# Designing a helical minibinder against Burkholderia EspA

A lone tyrosine is the only aromatic residue in this binding site on the Burkholderia secretion protein EspA. Around it runs a long helical surface, where methionines and leucines mingle with glutamines and asparagines. The binder is a 64-residue miniprotein that lays two helices along this surface.

Target sequence: MTTITHNPVQFQMSQSVSGSEAGGHNVKNSHPIGDSIAMMLVIMDLLSRQTSAKLDDMQKKSNISRDAQDMANKVEASLAKLIKAEDKTTLDDSVIQYLRENNILVNDKTIDEFLADKEGGKLDKADLMSVKAALESVAGRASDFVQQSQLKMQQLMQNYNTAVQMINSLQSMLAESTKGIASAIR

Starting binder: MSFEEFRQMVLRHLQAALADLEKTLKGVKELNKREGSPNLDKIAEQIKTQIKNVKIAIRRTKAM

Predicted starting complex, target first:
């Protein structure tokens, strides 16, 4: 009965200690300061991943805003060709492909659906204005995302700075404890 | 873990963090060439401060 059921309760620490390996005692691991440093490193890694992901999203949205506005400008150039009320013209293939590839809806229709009832793909002024409005809406929402995400980036940067400052403080504390441990071992 | 093993682990993590911060700084500056945002300039300055502080932590780790 003295067989040591009692002993296993403490064994994760005991196994290190029962190796009579006080000499193997890690100077850093004898203090919770080292554990706190390890935790801050994990937190910094998580914050770094969140920062990188947010920056990637912002870069993608910034590119979308530029590209959608460039496409809207192409539609405006087509609008400039229409002089009479009954005039019609086609969209540049690059605009059609952009709308299609990005699943941009025009009046709640895909570009293919929008064009399906346009004979020869010919669009009047109102049709072109609807396409331009869809593109400008995409550009505006992408730009708004970038602006809103700047607040999140500022929060991530502040949290990261706090973690780094704590690591610097904990390193100073660990250096003091390491000196104390070396003295005590003597 | 021995003290030397701990010190090398901390050093590797801090060096990786420094590399990540420098990449992020470059990315923020590149984004801001298009955006022209004072807020992104402020974020870039915060990252420069973090790089400085991580470099301090690296030097302290090496001196341990």
């Amino acid at each position: 009965m003295t067989t040591i059921t009692h002993n296993p309760v403490q064994f994760q620490m005991s196994q290190s200690v029962s190796g009579s390996e006080a000499g193997g005692h890690n100077v850093k691991n004898s203090h919770p300061i080292g554990d706190s440093i390890a935790m801050m490193l994990v937190i910094m890694d998580l914050l770094s991943r969140q920062t990188s992901a947010k920056l990637d999203d912002m870069q993608k949205k910034s590119n979308i805003s530029r590209d959608a506005q460039d496409m809207a400008n192409k539609v405006e150039a087509s609008l400039a060709k229409l002089i009479k009320a009954e005039d019609k013209t086609t969209l540049d293939d690059s605009v059609i492909q952009y709308l299609r590839e990005n699943n941009i809806l025009v009046n709640d229709k895909t570009i293919d659906e929008f064009l399906a009832d346009k004979e020869g793909g010919k669009l009047d002024k109102a049709d072109l204005m609807s396409v331009k409005a869809a593109l400008e809406s995409v550009a505006g929402r992408a730009s708004d995302f970038v602006q809103q995400s700047q607040l999140k980036m500022q929060q991530l940067m502040q949290n990261y700075n706090t973690a780094v400052q704590m690591i610097n403080s904990l390193q100073s504390m660990l250096a003091e404890s390491t000196k104390g441990i070396a003295s005590a071992i003597r | 873990m021995s003290f030397e093993e701990f010190r090398q682990m901390v050093l590797r993590h801090l060096q990786a963090a420094l590399a990540d911060l420098e990449k992020t700084l470059k990315g923020v500056k590149e984004l801001n060439k298009r955006e022209g945002s004072p807020n992104l300039d402020k974020i870039a300055e915060q990252i420069k401060t973090q790089i400085k502080n991580v470099k301090i932590a690296i030097r302290r780790t090496k001196a341990m």

Every structure and outcome here is computed, and none has been confirmed by experiment. Each design is made from the best design so far and compared with it.

## Contacts along both helices

What happens with M9F+Q50V? Binder M9 only grazes target L41, while binder Q50 lies against target Y160, the lone tyrosine, and N161, and hydrogen-bonds to the backbone of M157. The pair is predicted to bind much more tightly and is carried forward. F9 now rests on L41, and V50 keeps the Y160 and N161 contacts without the hydrogen bond. Binder V10 and A17 also reach target I37 and M44. Better hydrophobic packing may be the reason, but neither replacement can be credited alone.

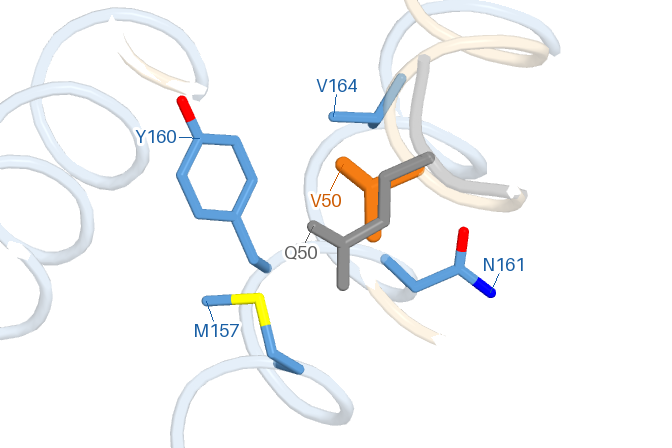
Q50V beside target M157, Y160, N161 and V164, with the old side chain gray, the new one orange and target residues blue. Each close-up shows one of several predicted models, with close polar atoms joined by dashes; the text counts only contacts that most of the models share.

How does L31S+K42Q fare? Binder L31 nestles against target M58 and Q59, and binder K42 just brushes Q154. The pair is predicted to be severely damaging and is dropped. The model finds no reliable placement for the binder, so new contacts cannot be read. Losing leucine's nonpolar bulk is the likelier cause, although the replacements are not tested separately.

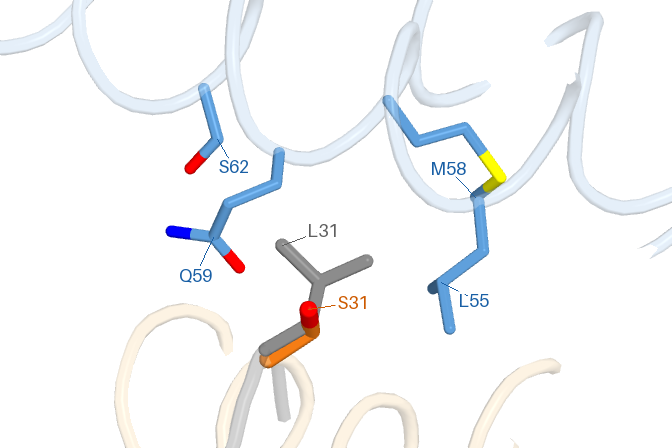
L31S, laid onto the earlier design's pose, near target L55, M58, Q59 and S62.

What about L21A+M64L? Binder L21 touches target Y160, and M64, the binder's last residue, touches L174. The pair is predicted to be neutral and is not kept. A21 has no stable contact, while L64 reaches both L174 and A175. Either the L21 contact matters little, or gains elsewhere offset its loss.

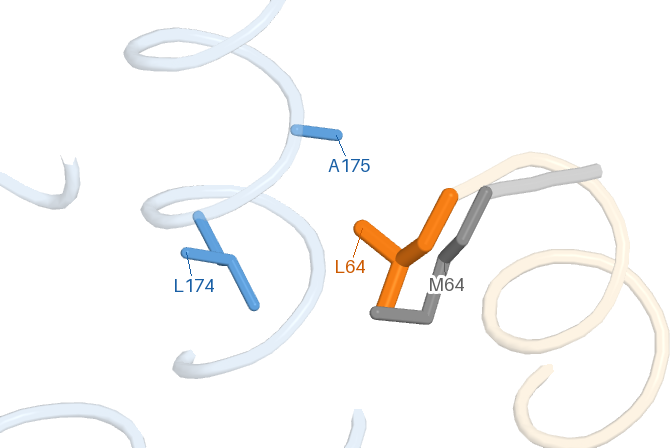
M64L beside target L174 and A175.

## The first helix

What does H13A do? Binder H13 sits against target L41. The replacement is predicted to be beneficial and joins the best design so far. A13 still touches L41, and farther along the helix, binder R34 gains contacts with target S62 and N63. A small, helix-favoring side chain may suit this nonpolar neighbor better than a polar ring does.

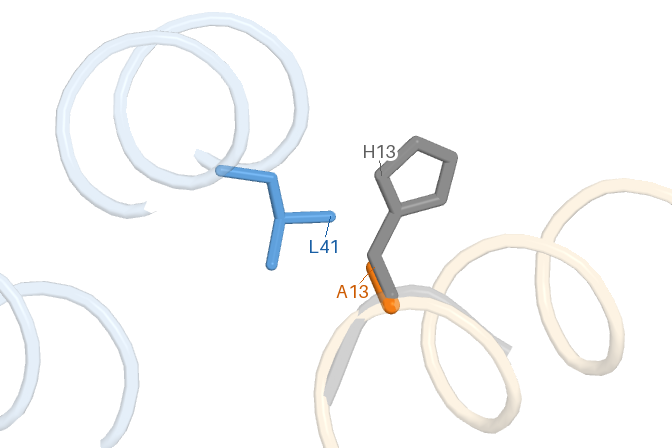
H13A beside target L41.

And R34W? Binder R34 lies along target S62, N63 and R66, hydrogen-bonding to N63 but bringing its positive charge close to that of R66. The modelled interaction gets far weaker, so arginine stays. No dependable binding arrangement emerges with tryptophan. A rigid, bulky ring probably fits this polar patch poorly, at a cost that outweighs any relief from charge repulsion.

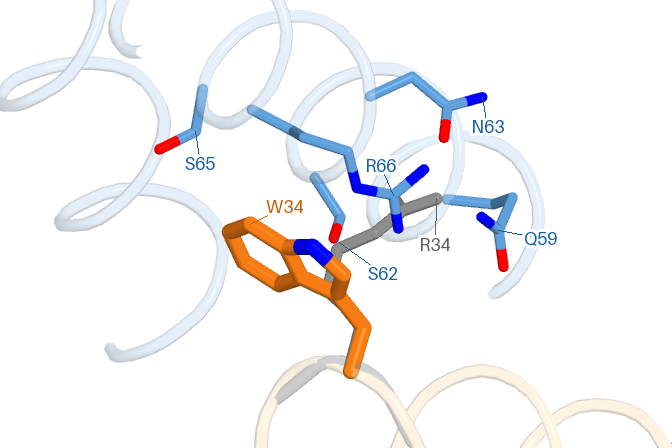
R34W near target Q59, S62, N63, S65 and R66.

What follows from A17R? Binder A17 touches target M44. This design is predicted to bind more tightly and becomes the best design so far. R17 keeps the M44 contact and forms a salt bridge with target D45. Arginine likely serves both neighbors, laying its hydrocarbon stem against the methionine and offering its charged tip to the aspartate.

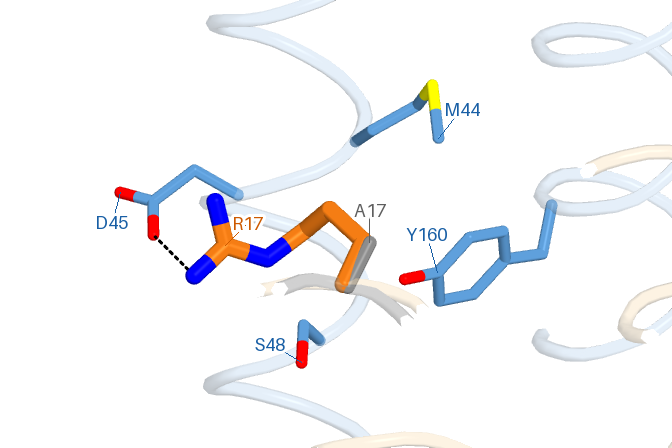
A17R near target M44, D45, S48 and Y160.

## The rim and the helix ends

How does M1W+T49Y compare? Binder M1 has no lasting contact with the target, and binder T49 only skims N161. The modelled interaction is essentially unchanged, and both are set aside. W1 finds no steady partner either. Y49 leans on N161, while binder N39 loses its contact with Q150. Aromatic bulk seems to add little at these peripheral positions.

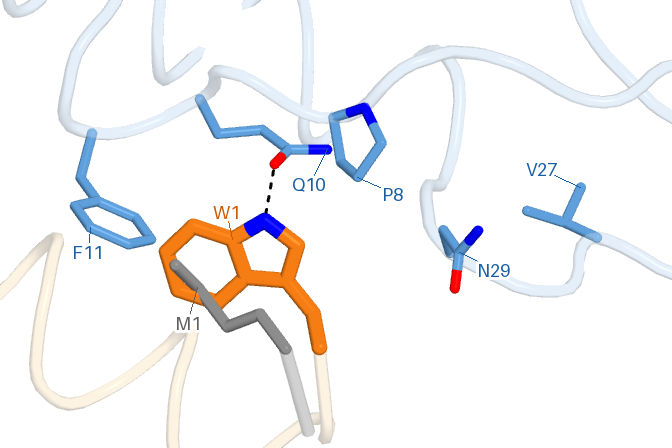
M1W with target P8, Q10, F11, V27 and N29.

What does R17K change? Binder R17 contacts target M44 and pairs with D45. Lysine is predicted to be tolerated, with no gain, so arginine remains. K17 preserves both interactions and also touches S48. This suggests that a long, positively charged side chain is what counts, whichever residue supplies it.

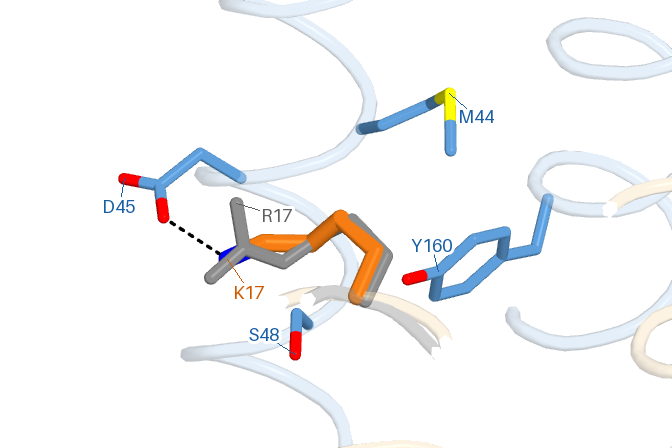
R17K near target M44, D45, S48 and Y160.

Where does R60H lead? Binder R60 touches target Q171 and hydrogen-bonds to S172 and the backbone of N168. The replacement is predicted to be neutral and is not adopted. H60 retains only the Q171 contact. The lost hydrogen bonds apparently contribute little, perhaps because water competes for them near the helix end.

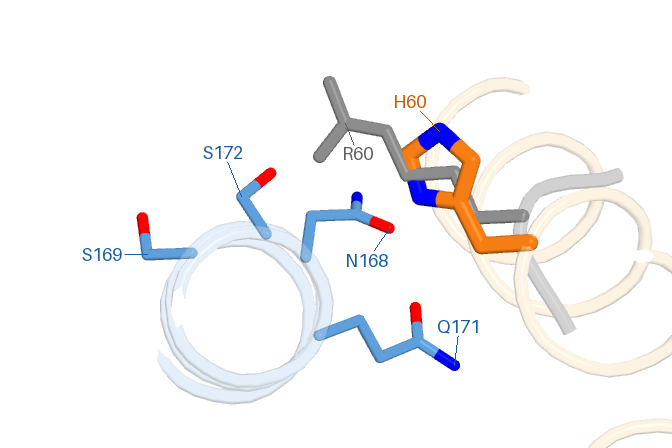
R60H near target N168, S169, Q171 and S172.

What is the effect of F3L? Binder F3 makes only glancing contact with target L174. Predicted binding holds level, and F3 is retained. L3 has no consistent contact at all, so the original one was probably too marginal to matter.

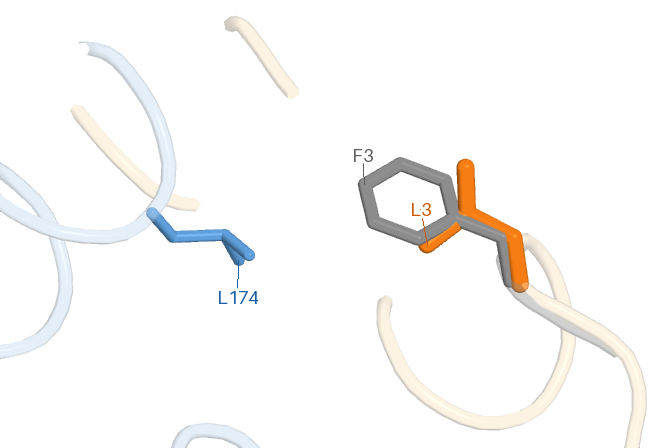
F3L near target L174.

What comes of V50N+R60K? Binder V50 rests on target Y160 and N161, while R60 engages N168, Q171 and S172. The pair is predicted to be tolerated without benefit and is left behind. N50 keeps valine's contacts and adds backbone hydrogen bonds to M157 and N161, and K60 reproduces arginine's interactions. Position 50 evidently need not be hydrophobic, which cautions against attributing the M9F+Q50V gain to valine's nonpolar character.

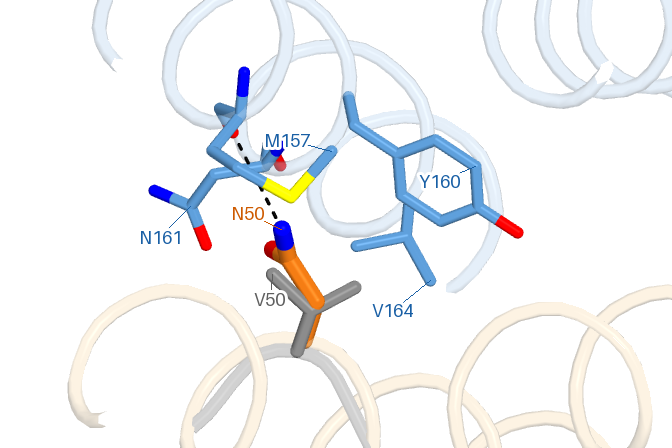
V50N beside target M157, Y160, N161 and V164.

And what of F3W, at the binder position that grazes target L174? It is predicted to be neutral, so phenylalanine stays. W3 makes fuller contact with L174. Since less contact and more contact give the same result, this position probably carries little of the interface.

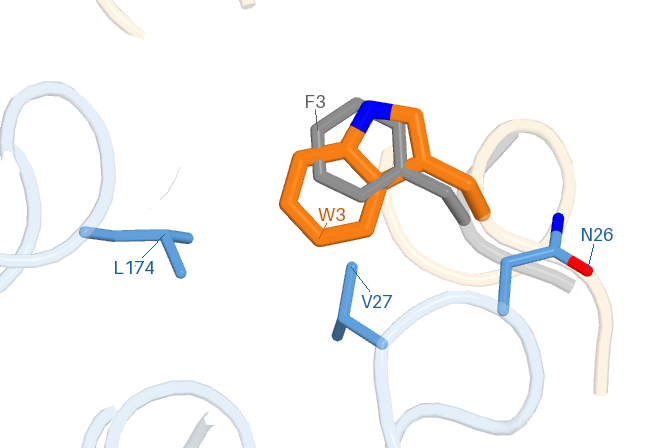
F3W with target N26, V27 and L174.

## Aliphatic contacts across the interface

What does V10I bring? Binder V10 sits against target I37 and L41. The modelled interaction gets neither stronger nor weaker, and valine is kept. I10 touches the same residues, suggesting that either branched hydrophobic side chain fills the space adequately.

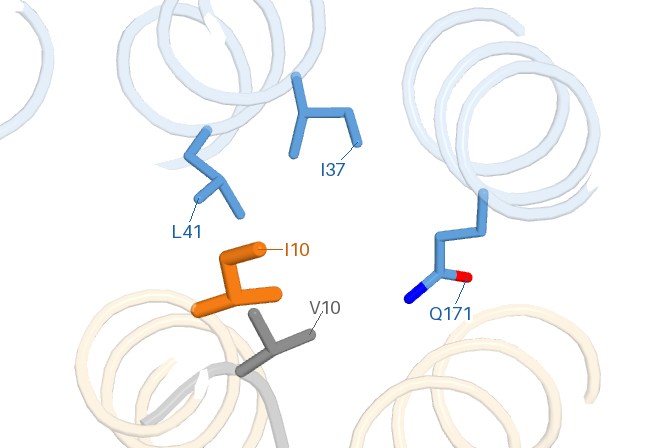
V10I near target I37, L41 and Q171.

How about I56A? Binder I56 leans on target N168. The replacement is predicted to be tolerated but is not taken up. A56 scarcely reaches N168, while binder R60 shifts its hydrogen bond from that residue's backbone to its side chain. Isoleucine's bulk appears dispensable here.

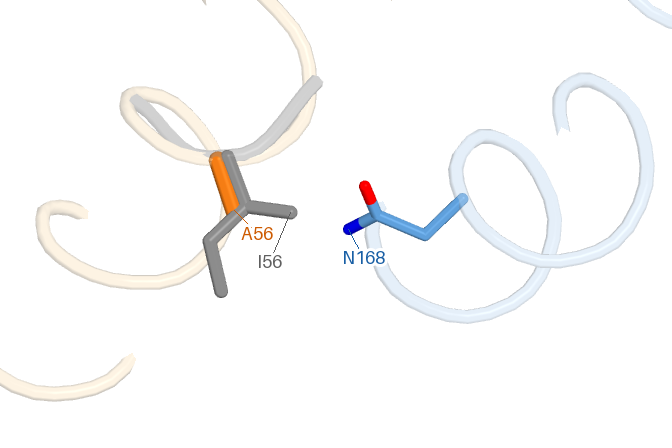
I56A beside target N168.

What happens when I56N puts an amide in place of that same nonpolar contact with N168? Predicted binding is again about the same, and I56 stays. N56 touches N168 and hydrogen-bonds to it. The bond may merely replace one with water, and the position seems indifferent to both size and polarity.

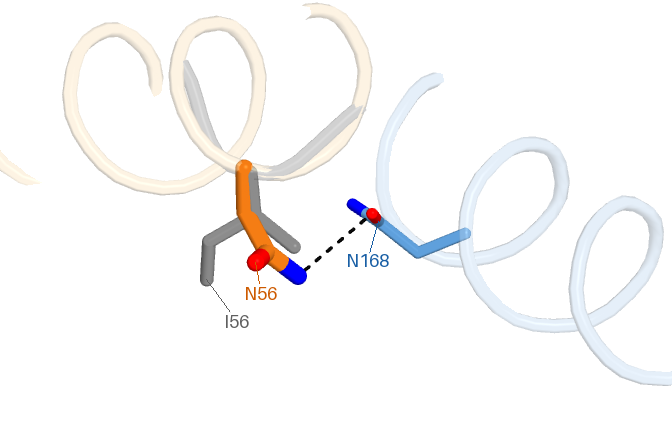
I56N beside target N168, with the old binder laid onto the new pose.

What does L40M do? Binder L40 lies against target Q150. The design is predicted to be neutral and is not carried forward. M40 holds the same contact, and binder N39 and K42 pick up interactions with target Q154. Methionine seems to be an equivalent nonpolar partner for the glutamine's stem.

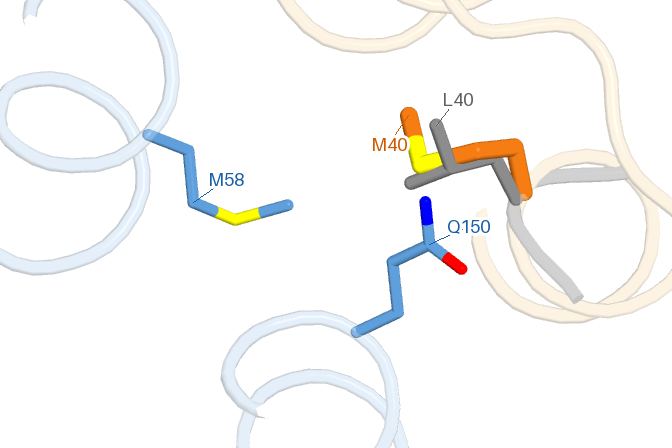
L40M near target M58 and Q150.

## What EspA wants from a binder

The best design overall carries M9F+H13A+A17R+Q50V. It is predicted to bind much more tightly than the starting binder, with a confidently modelled interface.

Final binder: MSFEEFRQFVLRALQARLADLEKTLKGVKELNKREGSPNLDKIAEQIKTVIKNVKIAIRRTKAM

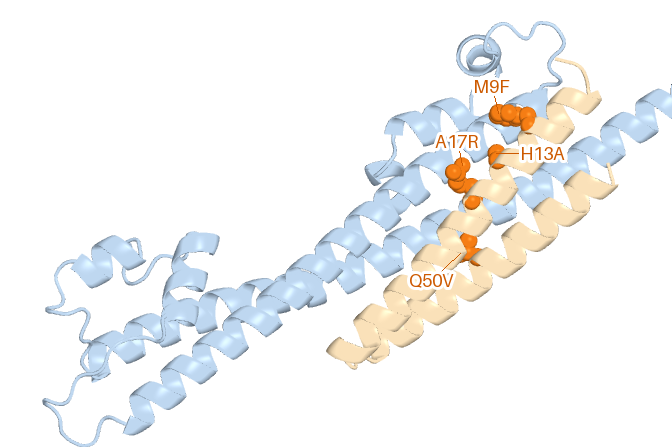
The final complex, with the target pale blue, the binder pale orange and side chains that differ from the start as orange spheres.

The predictions favor a nonpolar face around target I37, L41 and M44, supplied by binder F6, F9, V10 and L14, with a small residue at 13. They favor arginine or lysine at binder position 17 to pair with target D45. They also support keeping R34 at the polar S62 and N63 patch and, less certainly, L31 against M58 and Q59.

On the binder's second helix, I43, I47, V50 and V54 cover target M153, M157, Y160 and V164. Of these only position 50 is varied, and it accepts valine or asparagine. Binder positions 3, 40, 56 and 60 tolerate the alternatives tried, and extra contacts there bring no predicted gain. The changes to avoid are a bulky aromatic at 34 and, probably, a small polar residue at 31.